# Shaping a nanobody against holo-[acyl-carrier-protein] synthase

An arginine projects from a helix of holo-[acyl-carrier-protein] synthase from Planctomycetota, offering both a charge to pair with and a long side chain to lie against. Our starting nanobody meets it with phenylalanine rings and a glutamate.

Target: MATLGIGTTIVECVRIANMIDRHGEQFLLRVYTGSEIDRCVESAQASQMFASRWAAKEATLKAMNCYRQQIMWTDIEVVVDRATGPSISLYGRAQQWAEMHGIETLHVSLAACRTHATAYVVATDED

Starting nanobody: QVQLQESGGGLVQAGGSLRLSCAASGRTDSIFLMGWYRQAPGKERELVATINNRGYTYYADSVRGRFTIARDNAKNTVYLQMNSLNPEDTAVYYCNASEQGFGPEDFYEYWGQGTQVTVSS

Modelled complex:
Amino acid sequence: MATLGIGTTIVECVRIANMIDRHGEQFLLRVYTGSEIDRCVESAQASQMFASRWAAKEATLKAMNCYRQQIMWTDIEVVVDRATGPSISLYGRAQQWAEMHGIETLHVSLAACRTHATAYVVATDED
Amino acid sequence: QVQLQESGGGLVQAGGSLRLSCAASGRTDSIFLMGWYRQAPGKERELVATINNRGYTYYADSVRGRFTIARDNAKNTVYLQMNSLNPEDTAVYYCNASEQGFGPEDFYEYWGQGTQVTVSS
Repeated sequence: MATLGIGTTIVECVRIANMIDRHGEQFLLRVYTGSEIDRCVESAQASQMFASRWAAKEATLKAMNCYRQQIMWTDIEVVVDRATGPSISLYGRAQQWAEMHGIETLHVSLAACRTHATAYVVATDED
Repeated sequence: QVQLQESGGGLVQAGGSLRLSCAASGRTDSIFLMGWYRQAPGKERELVATINNRGYTYYADSVRGRFTIARDNAKNTVYLQMNSLNPEDTAVYYCNASEQGFGPEDFYEYWGQGTQVTVSS
């Protein structure tokens, strides 16, 4: 197993909250999948949940070295399983980029506090 | 550059239906959101419906349940099925598309020239 890339991002929860307040559903549809939106909107900690997924998507772009490739953020999906933790699913051009560059697995860790969310993503050529 | 071409507008009696189409051409690989806005005379342009590249939709409250948006990614075309039309739906309908830029907040928007929808009583 080789590490093909690493990415990390820290984001202020209030910044995400302000974008949601200012732009509403249009912001959400531009950044998040429907499954992510459904998961986050009913939470008492919605800002933290949206911010952690934002951080994960950006960290994924960094780990895949595709930040400048105009990858749609809705093609990077953060899935959180209560038993197995967070994972990243790729679609469309993000998936094609990963396949072309031998990226088999994206490992992700999420953390948040009241004010900040962070994500750490490692791209590898094996599971 | 992305170009948008609307079609399907026209005159219809109240209670009737119309289907709008908007085809995108040019560099369409990074279009993550398409939708429809409308502007009635003397009013501000307002959002009607949007659909992202993953098929998730948003509808304005005034059209929810009456209008349906659909997207064919292979054809880069968005459709708006408008049912149970009433005179308050009379407006110029504009197609809109959003292209992903180089950062998460960097989006390029494109607009069609608009198509008139007129609902007579």

Every structure and outcome here comes from prediction rather than measurement. Numbering runs sequentially along each chain, not by an antibody scheme. Each candidate changes the current lead, initially the starting nanobody.

## S30W + Y56V + G101R

If the nanobody acquires S30W + Y56V + G101R, which way does predicted binding move? Probably nowhere, and the current lead stays. In CDR1, W30 trades serine's hydrogen bonds to target Q70 and R93 for packing. In CDR2, V56 keeps target L29 but loses G34, while CDR3's R101 only grazes target Q70, as glycine does. Gains and losses may cancel.

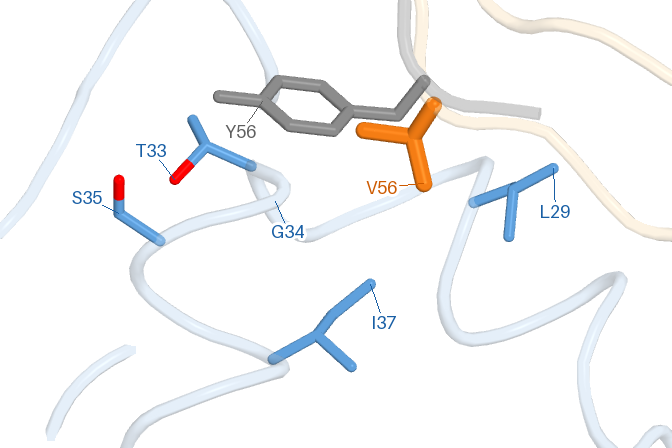
Y56V near target L29 and G34, with the old side chain gray, the new one orange and target residues blue. Only one of the repeated predictions is pictured each time, with dashes for its possible hydrogen bonds; the discussion ignores those that don't recur across predictions.

## G101H + E105I

Is complex formation favored or disfavored by G101H + E105I? Strongly disfavored, in the prediction. These CDR3 changes remove a flexible glycine beside target Q70 and a glutamate resting against target M19 and W54. No reliable bound structure emerges, so contacts cannot explain the drop.

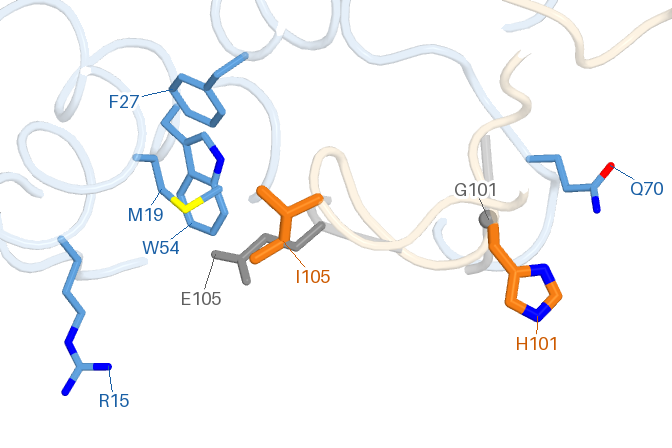
G101H and E105I with target R15, M19, W54 and Q70.

## I31V + G101D + G103A

Does I31V + G101D + G103A strengthen the nanobody's hold? No, predicted binding gets much weaker. The original residues merely brush target M72, Q70 and Y67, respectively, and the candidate cannot be placed confidently. Losing both glycines might restrict CDR3's shape, but that is conjecture.

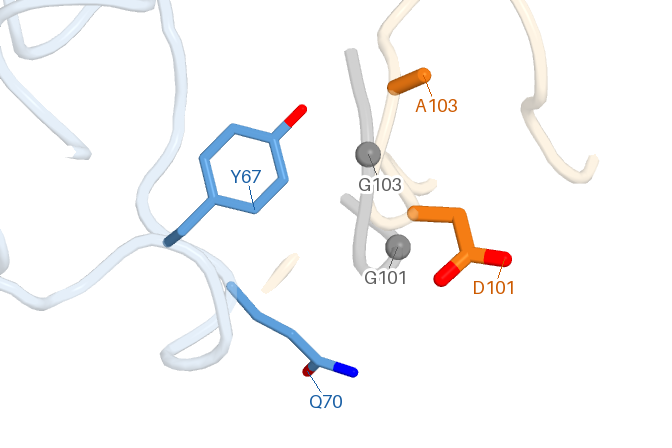
G101D and G103A with target Y67 and Q70.

## N52Q + Q100Y + G103R

Would N52Q + Q100Y + G103R help or hurt? Help, by prediction, and this becomes the current lead. The longer Q52 keeps a hydrogen bond to the target backbone at L29 and also reaches that of Y32. Binder Y100 lies against target M72 but gives up Q70, and R103 finds no lasting partner. Elsewhere, binder Y37 gains a hydrogen bond to target Q26, while binder S30 loses its own. The added backbone bonding plausibly contributes, though no change is isolated.

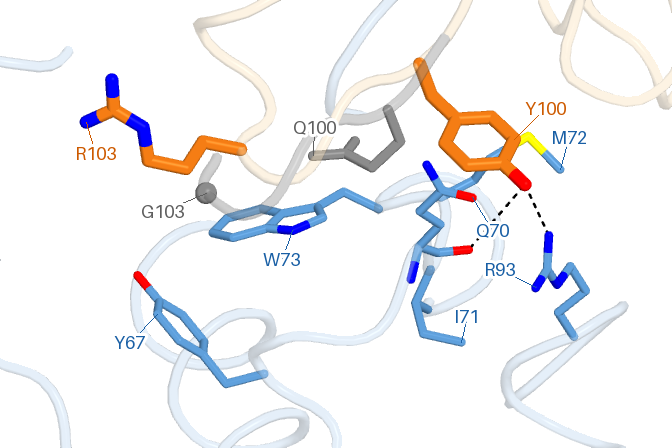
Q100Y and G103R with target Y67, Q70, M72 and W73.

## E105F + F107L

Is E105F + F107L harmful or helpful? Harmful, the prediction suggests. F105 spreads across target R15, M19, F27 and W54, but sacrifices the current lead's salt bridge to R15. Binder L107 still meets target R30. Broader packing apparently cannot repay the lost charge pair, the lost ring at 107, or both.

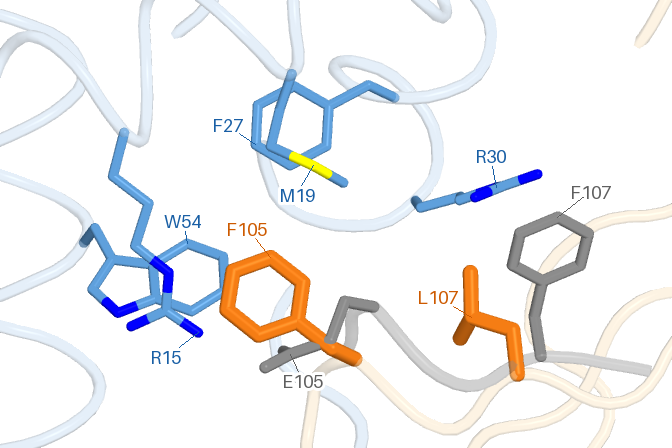
E105F and F107L with target R15, M19, F27, R30 and W54.

## F32I + Y56D + Y58V + F102D

Suppose the current lead gains F32I + Y56D + Y58V + F102D: where does predicted binding go? Upward, and all four changes carry forward. I32 keeps target R30 and exchanges M72 for T74, while neighboring binder L33 settles against target Q26 and R30. D56 loses target L29 but hydrogen-bonds to the G34 backbone. V58 preserves contact with target E25 and L29, and D102 lets go of target R68. Smaller side chains may let the nanobody seat more snugly.

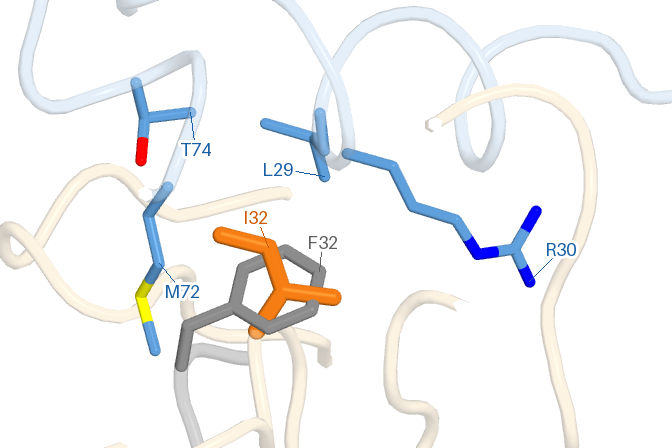
F32I with target L29, R30, M72 and T74.

## F107Y + E109G

Does F107Y + E109G favor or disfavor the complex? It is predicted to disfavor it sharply. Y107 stays against target R30 but leaves H23, and glycine at 109 erases the salt bridge to target R30. Removing that arginine's charge partner is the likelier cause, although the changes come together.

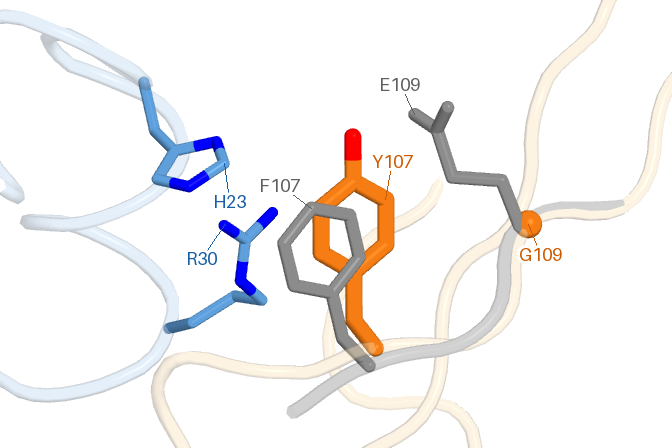
F107Y and E109G with target H23 and R30.

## N53I + Y100N

Does N53I + Y100N tighten the grip? No, modelled binding is far weaker, with no dependable placement. Isoleucine cannot reproduce binder N53's hydrogen bond to target T74. Asparagine is probably too short to replace binder Y100, which now hydrogen-bonds to the target backbone at R30 and W73 while leaning on R30 and M72.

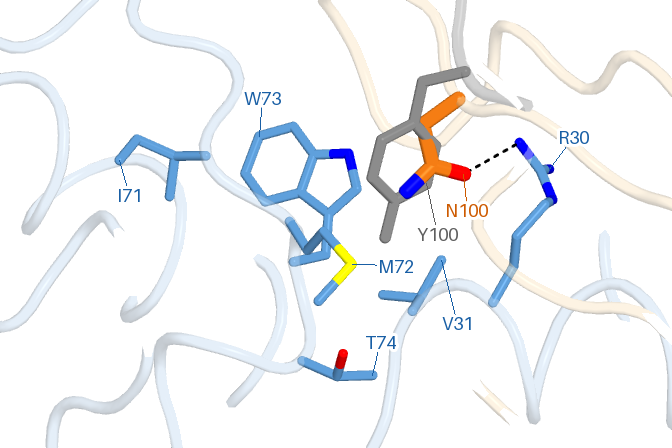
Y100N with target R30, M72, W73 and T74.

## T50K + R103K + P104R + F107Y

Would T50K + R103K + P104R + F107Y help or hurt the interaction? Hurt, according to the prediction. K50 hydrogen-bonds to target Q26, and R104 to the target backbone at Y67, Q69 and I71. However, position 104 loses target W54, Y107 loses target H23, and K103 has no stable contact. The new polar bonds may not make up for proline's rigidity and fit against the tryptophans.

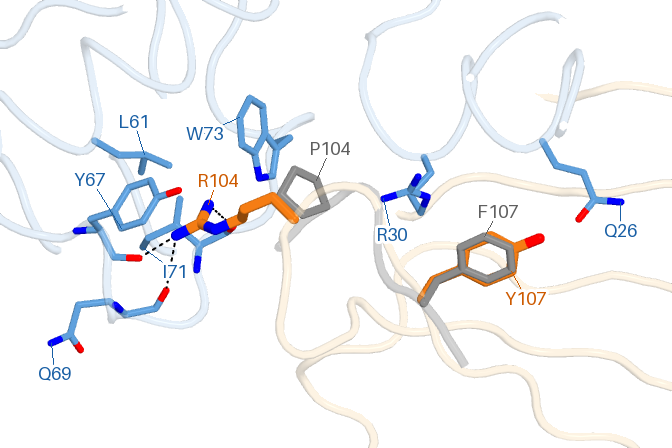
P104R and F107Y with target R30, Y67, Q69, I71 and W73.

## L33A + D56E + F107Y

Is L33A + D56E + F107Y helpful or harmful? Very harmful, as computed. Alanine removes most of a leucine that covers target Q26, L29 and R30. Glutamate lengthens the side chain bonded to target G34, and tyrosine adds a hydroxyl near target H23 and R30. Lost leucine packing is a reasonable suspect, but there is no trustworthy structure to check.

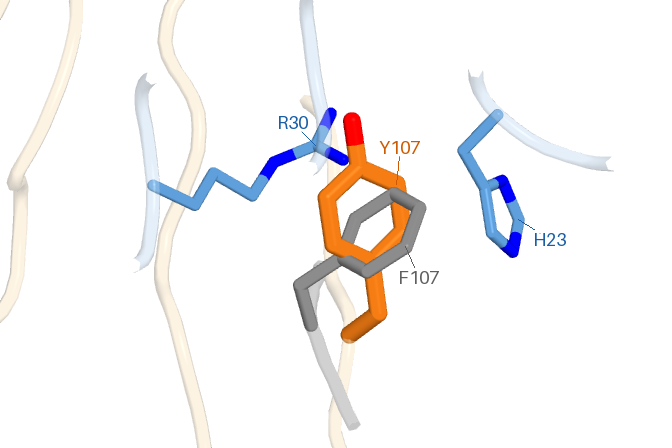
F107Y near target H23 and R30, with the candidate laid onto the current lead's pose.

## T50H + Q52H + R54F

With T50H + Q52H + R54F, which direction is binding expected to take? Steeply downward. In the current lead, T50 skims target Q26 and L29, Q52 bonds to the target backbone, and R54 rests on target T74 and Y91. Three rings may crowd CDR2 or disrupt those bonds, though the candidate's position remains unresolved.

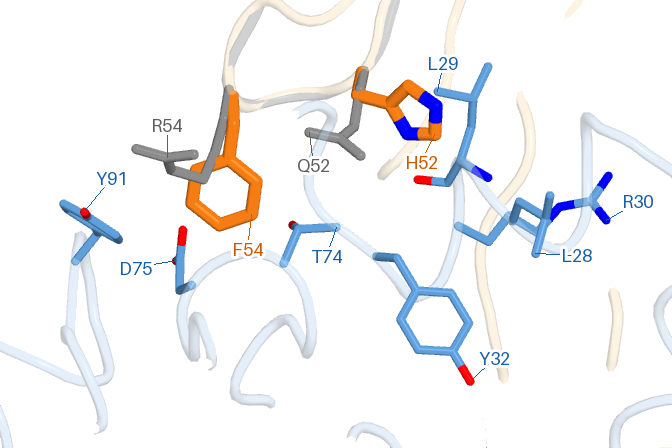
Q52H and R54F near target L29, Y32, T74 and Y91, with the candidate superimposed on the current lead's pose.

## Y100M + P104L + E105V

Is association favored or disfavored by Y100M + P104L + E105V? Heavily disfavored, in the model. M100 touches target W73 but lacks tyrosine's hydrogen bonds. L104 keeps target W54 and loses W73, while V105 keeps target M19 but loses W54 and the R15 salt bridge. Nonpolar bulk alone seems a poor substitute for this mixture of shape and polarity.

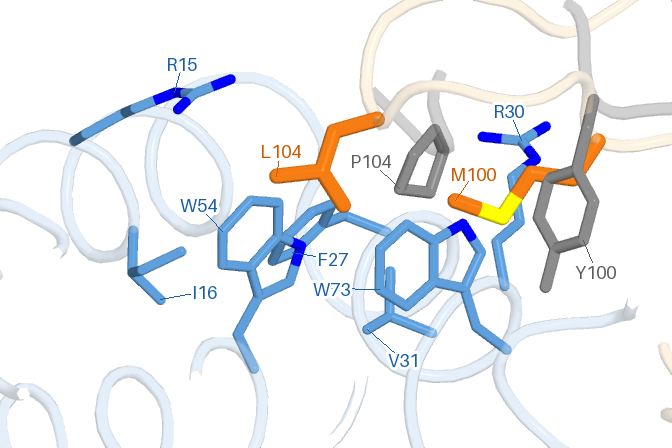
Y100M and P104L with target R15, R30, W54 and W73.

## L33V + R54Q + D56I

Does L33V + R54Q + D56I strengthen the hold on the target? No, predicted binding falls a long way. The shorter V33 no longer reaches target Q26. Q54 trades packing against target T74 and Y91 for hydrogen bonds to T74 and D75. I56 gains target L29 but drops the G34 backbone bond. Any of these losses could outweigh the gains.

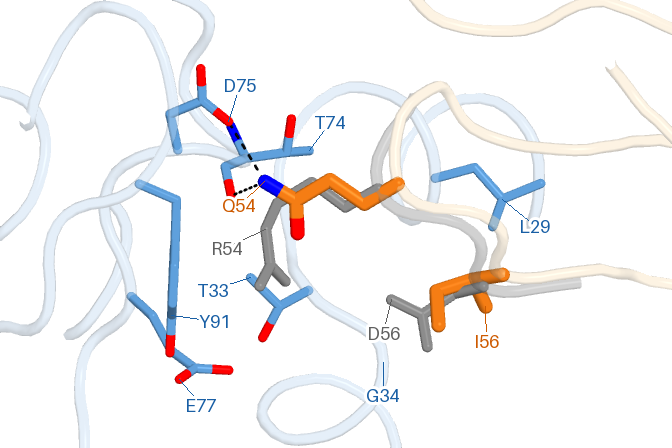
R54Q and D56I with target L29, G34, T74, D75 and Y91.

## D56Y + F107Y

Would D56Y + F107Y help or hurt? Help greatly, by prediction, making this the current lead. The restored Y56 lies across target L29 and G34 and hydrogen-bonds to D38, a carboxylate that aspartate might repel. Y107 retains target R30 without H23, and binder D102 now engages target R68, Q70 and W73. Y56 looks the likelier contributor, since F107Y also appears in losing candidates, but neither is tested alone.

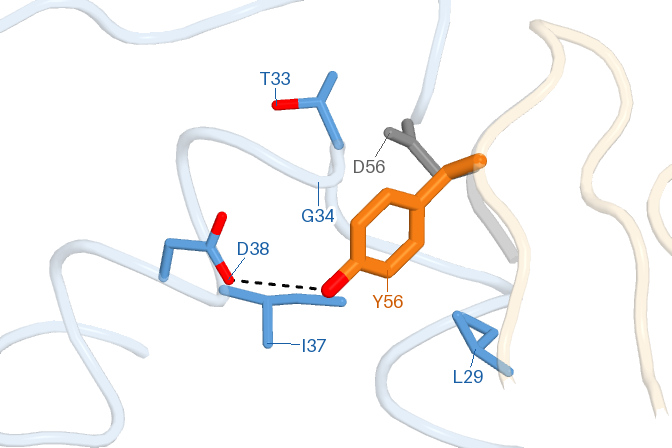
D56Y with target L29, G34 and D38.

## D29N + S30R + Y100H + D102W

Is D29N + S30R + Y100H + D102W harmful or helpful? Neither, as far as the prediction shows, so the current lead stays. Binder N29 and R30 both pick up target Q70. H100 replaces tyrosine's backbone bonds with a hydrogen bond to target R30 and nestles among target F27, V31 and W54. W102 exchanges aspartate's contacts for target Y67. The two arrangements appear comparable.

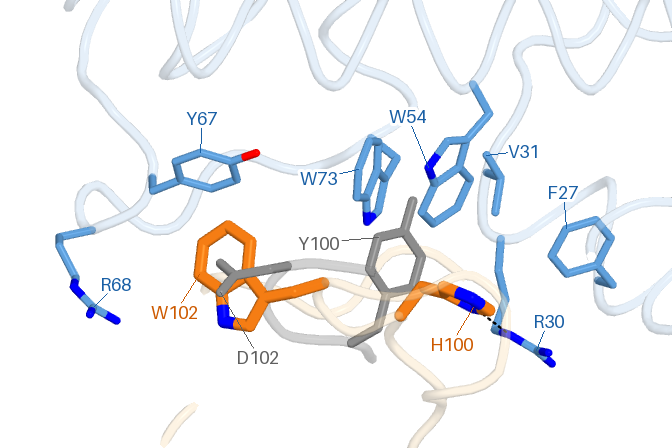
Y100H and D102W near target F27, R30, W54 and Y67, with the old binder laid onto the new pose.

## What this target wants

The best design overall is the D56Y + F107Y candidate, predicted to bind far better than the start through a confidently modelled interface. Its net changes are F32I + N52Q + Y58V + Q100Y + F102D + G103R + F107Y.

Final nanobody: QVQLQESGGGLVQAGGSLRLSCAASGRTDSIILMGWYRQAPGKERELVATIQNRGYTVYADSVRGRFTIARDNAKNTVYLQMNSLNPEDTAVYYCNASEYGDRPEDYYEYWGQGTQVTVSS

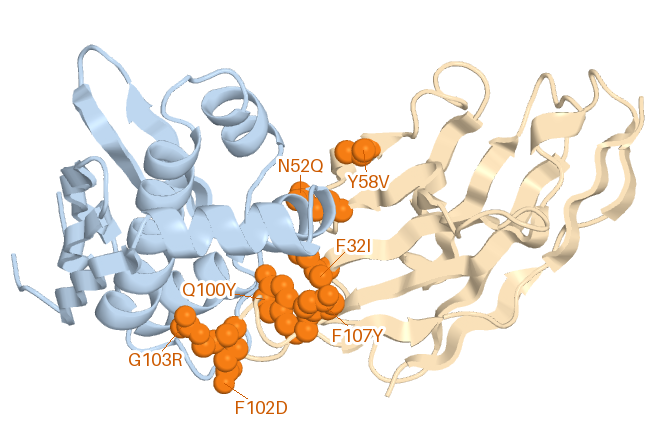
The final complex, with the target pale blue, the binder pale orange and side chains that differ from the start as orange spheres.

The predictions favor surrounding target R30 with aliphatic side chains at binder positions 32 and 33 and aromatic ones at 100 and 107, while retaining glutamate at 109. The ring at 100 seems best able to contribute when it can also hydrogen-bond.

In CDR2, they favor amides at 52 and 53 for the target backbone and T74, arginine at 54 against target Y91, and tyrosine at 56 spanning target L29, G34 and D38. In CDR3, they favor proline at 104 against target W54 and W73, and glutamate at 105 opposite target R15.

Because the changes come in groups, these preferences remain inferences. The predictions argue against removing the glutamates that pair with target arginines, shortening binder L33, filling 50, 52 and 54 with rings together, or trading well-placed polar groups for nonpolar bulk.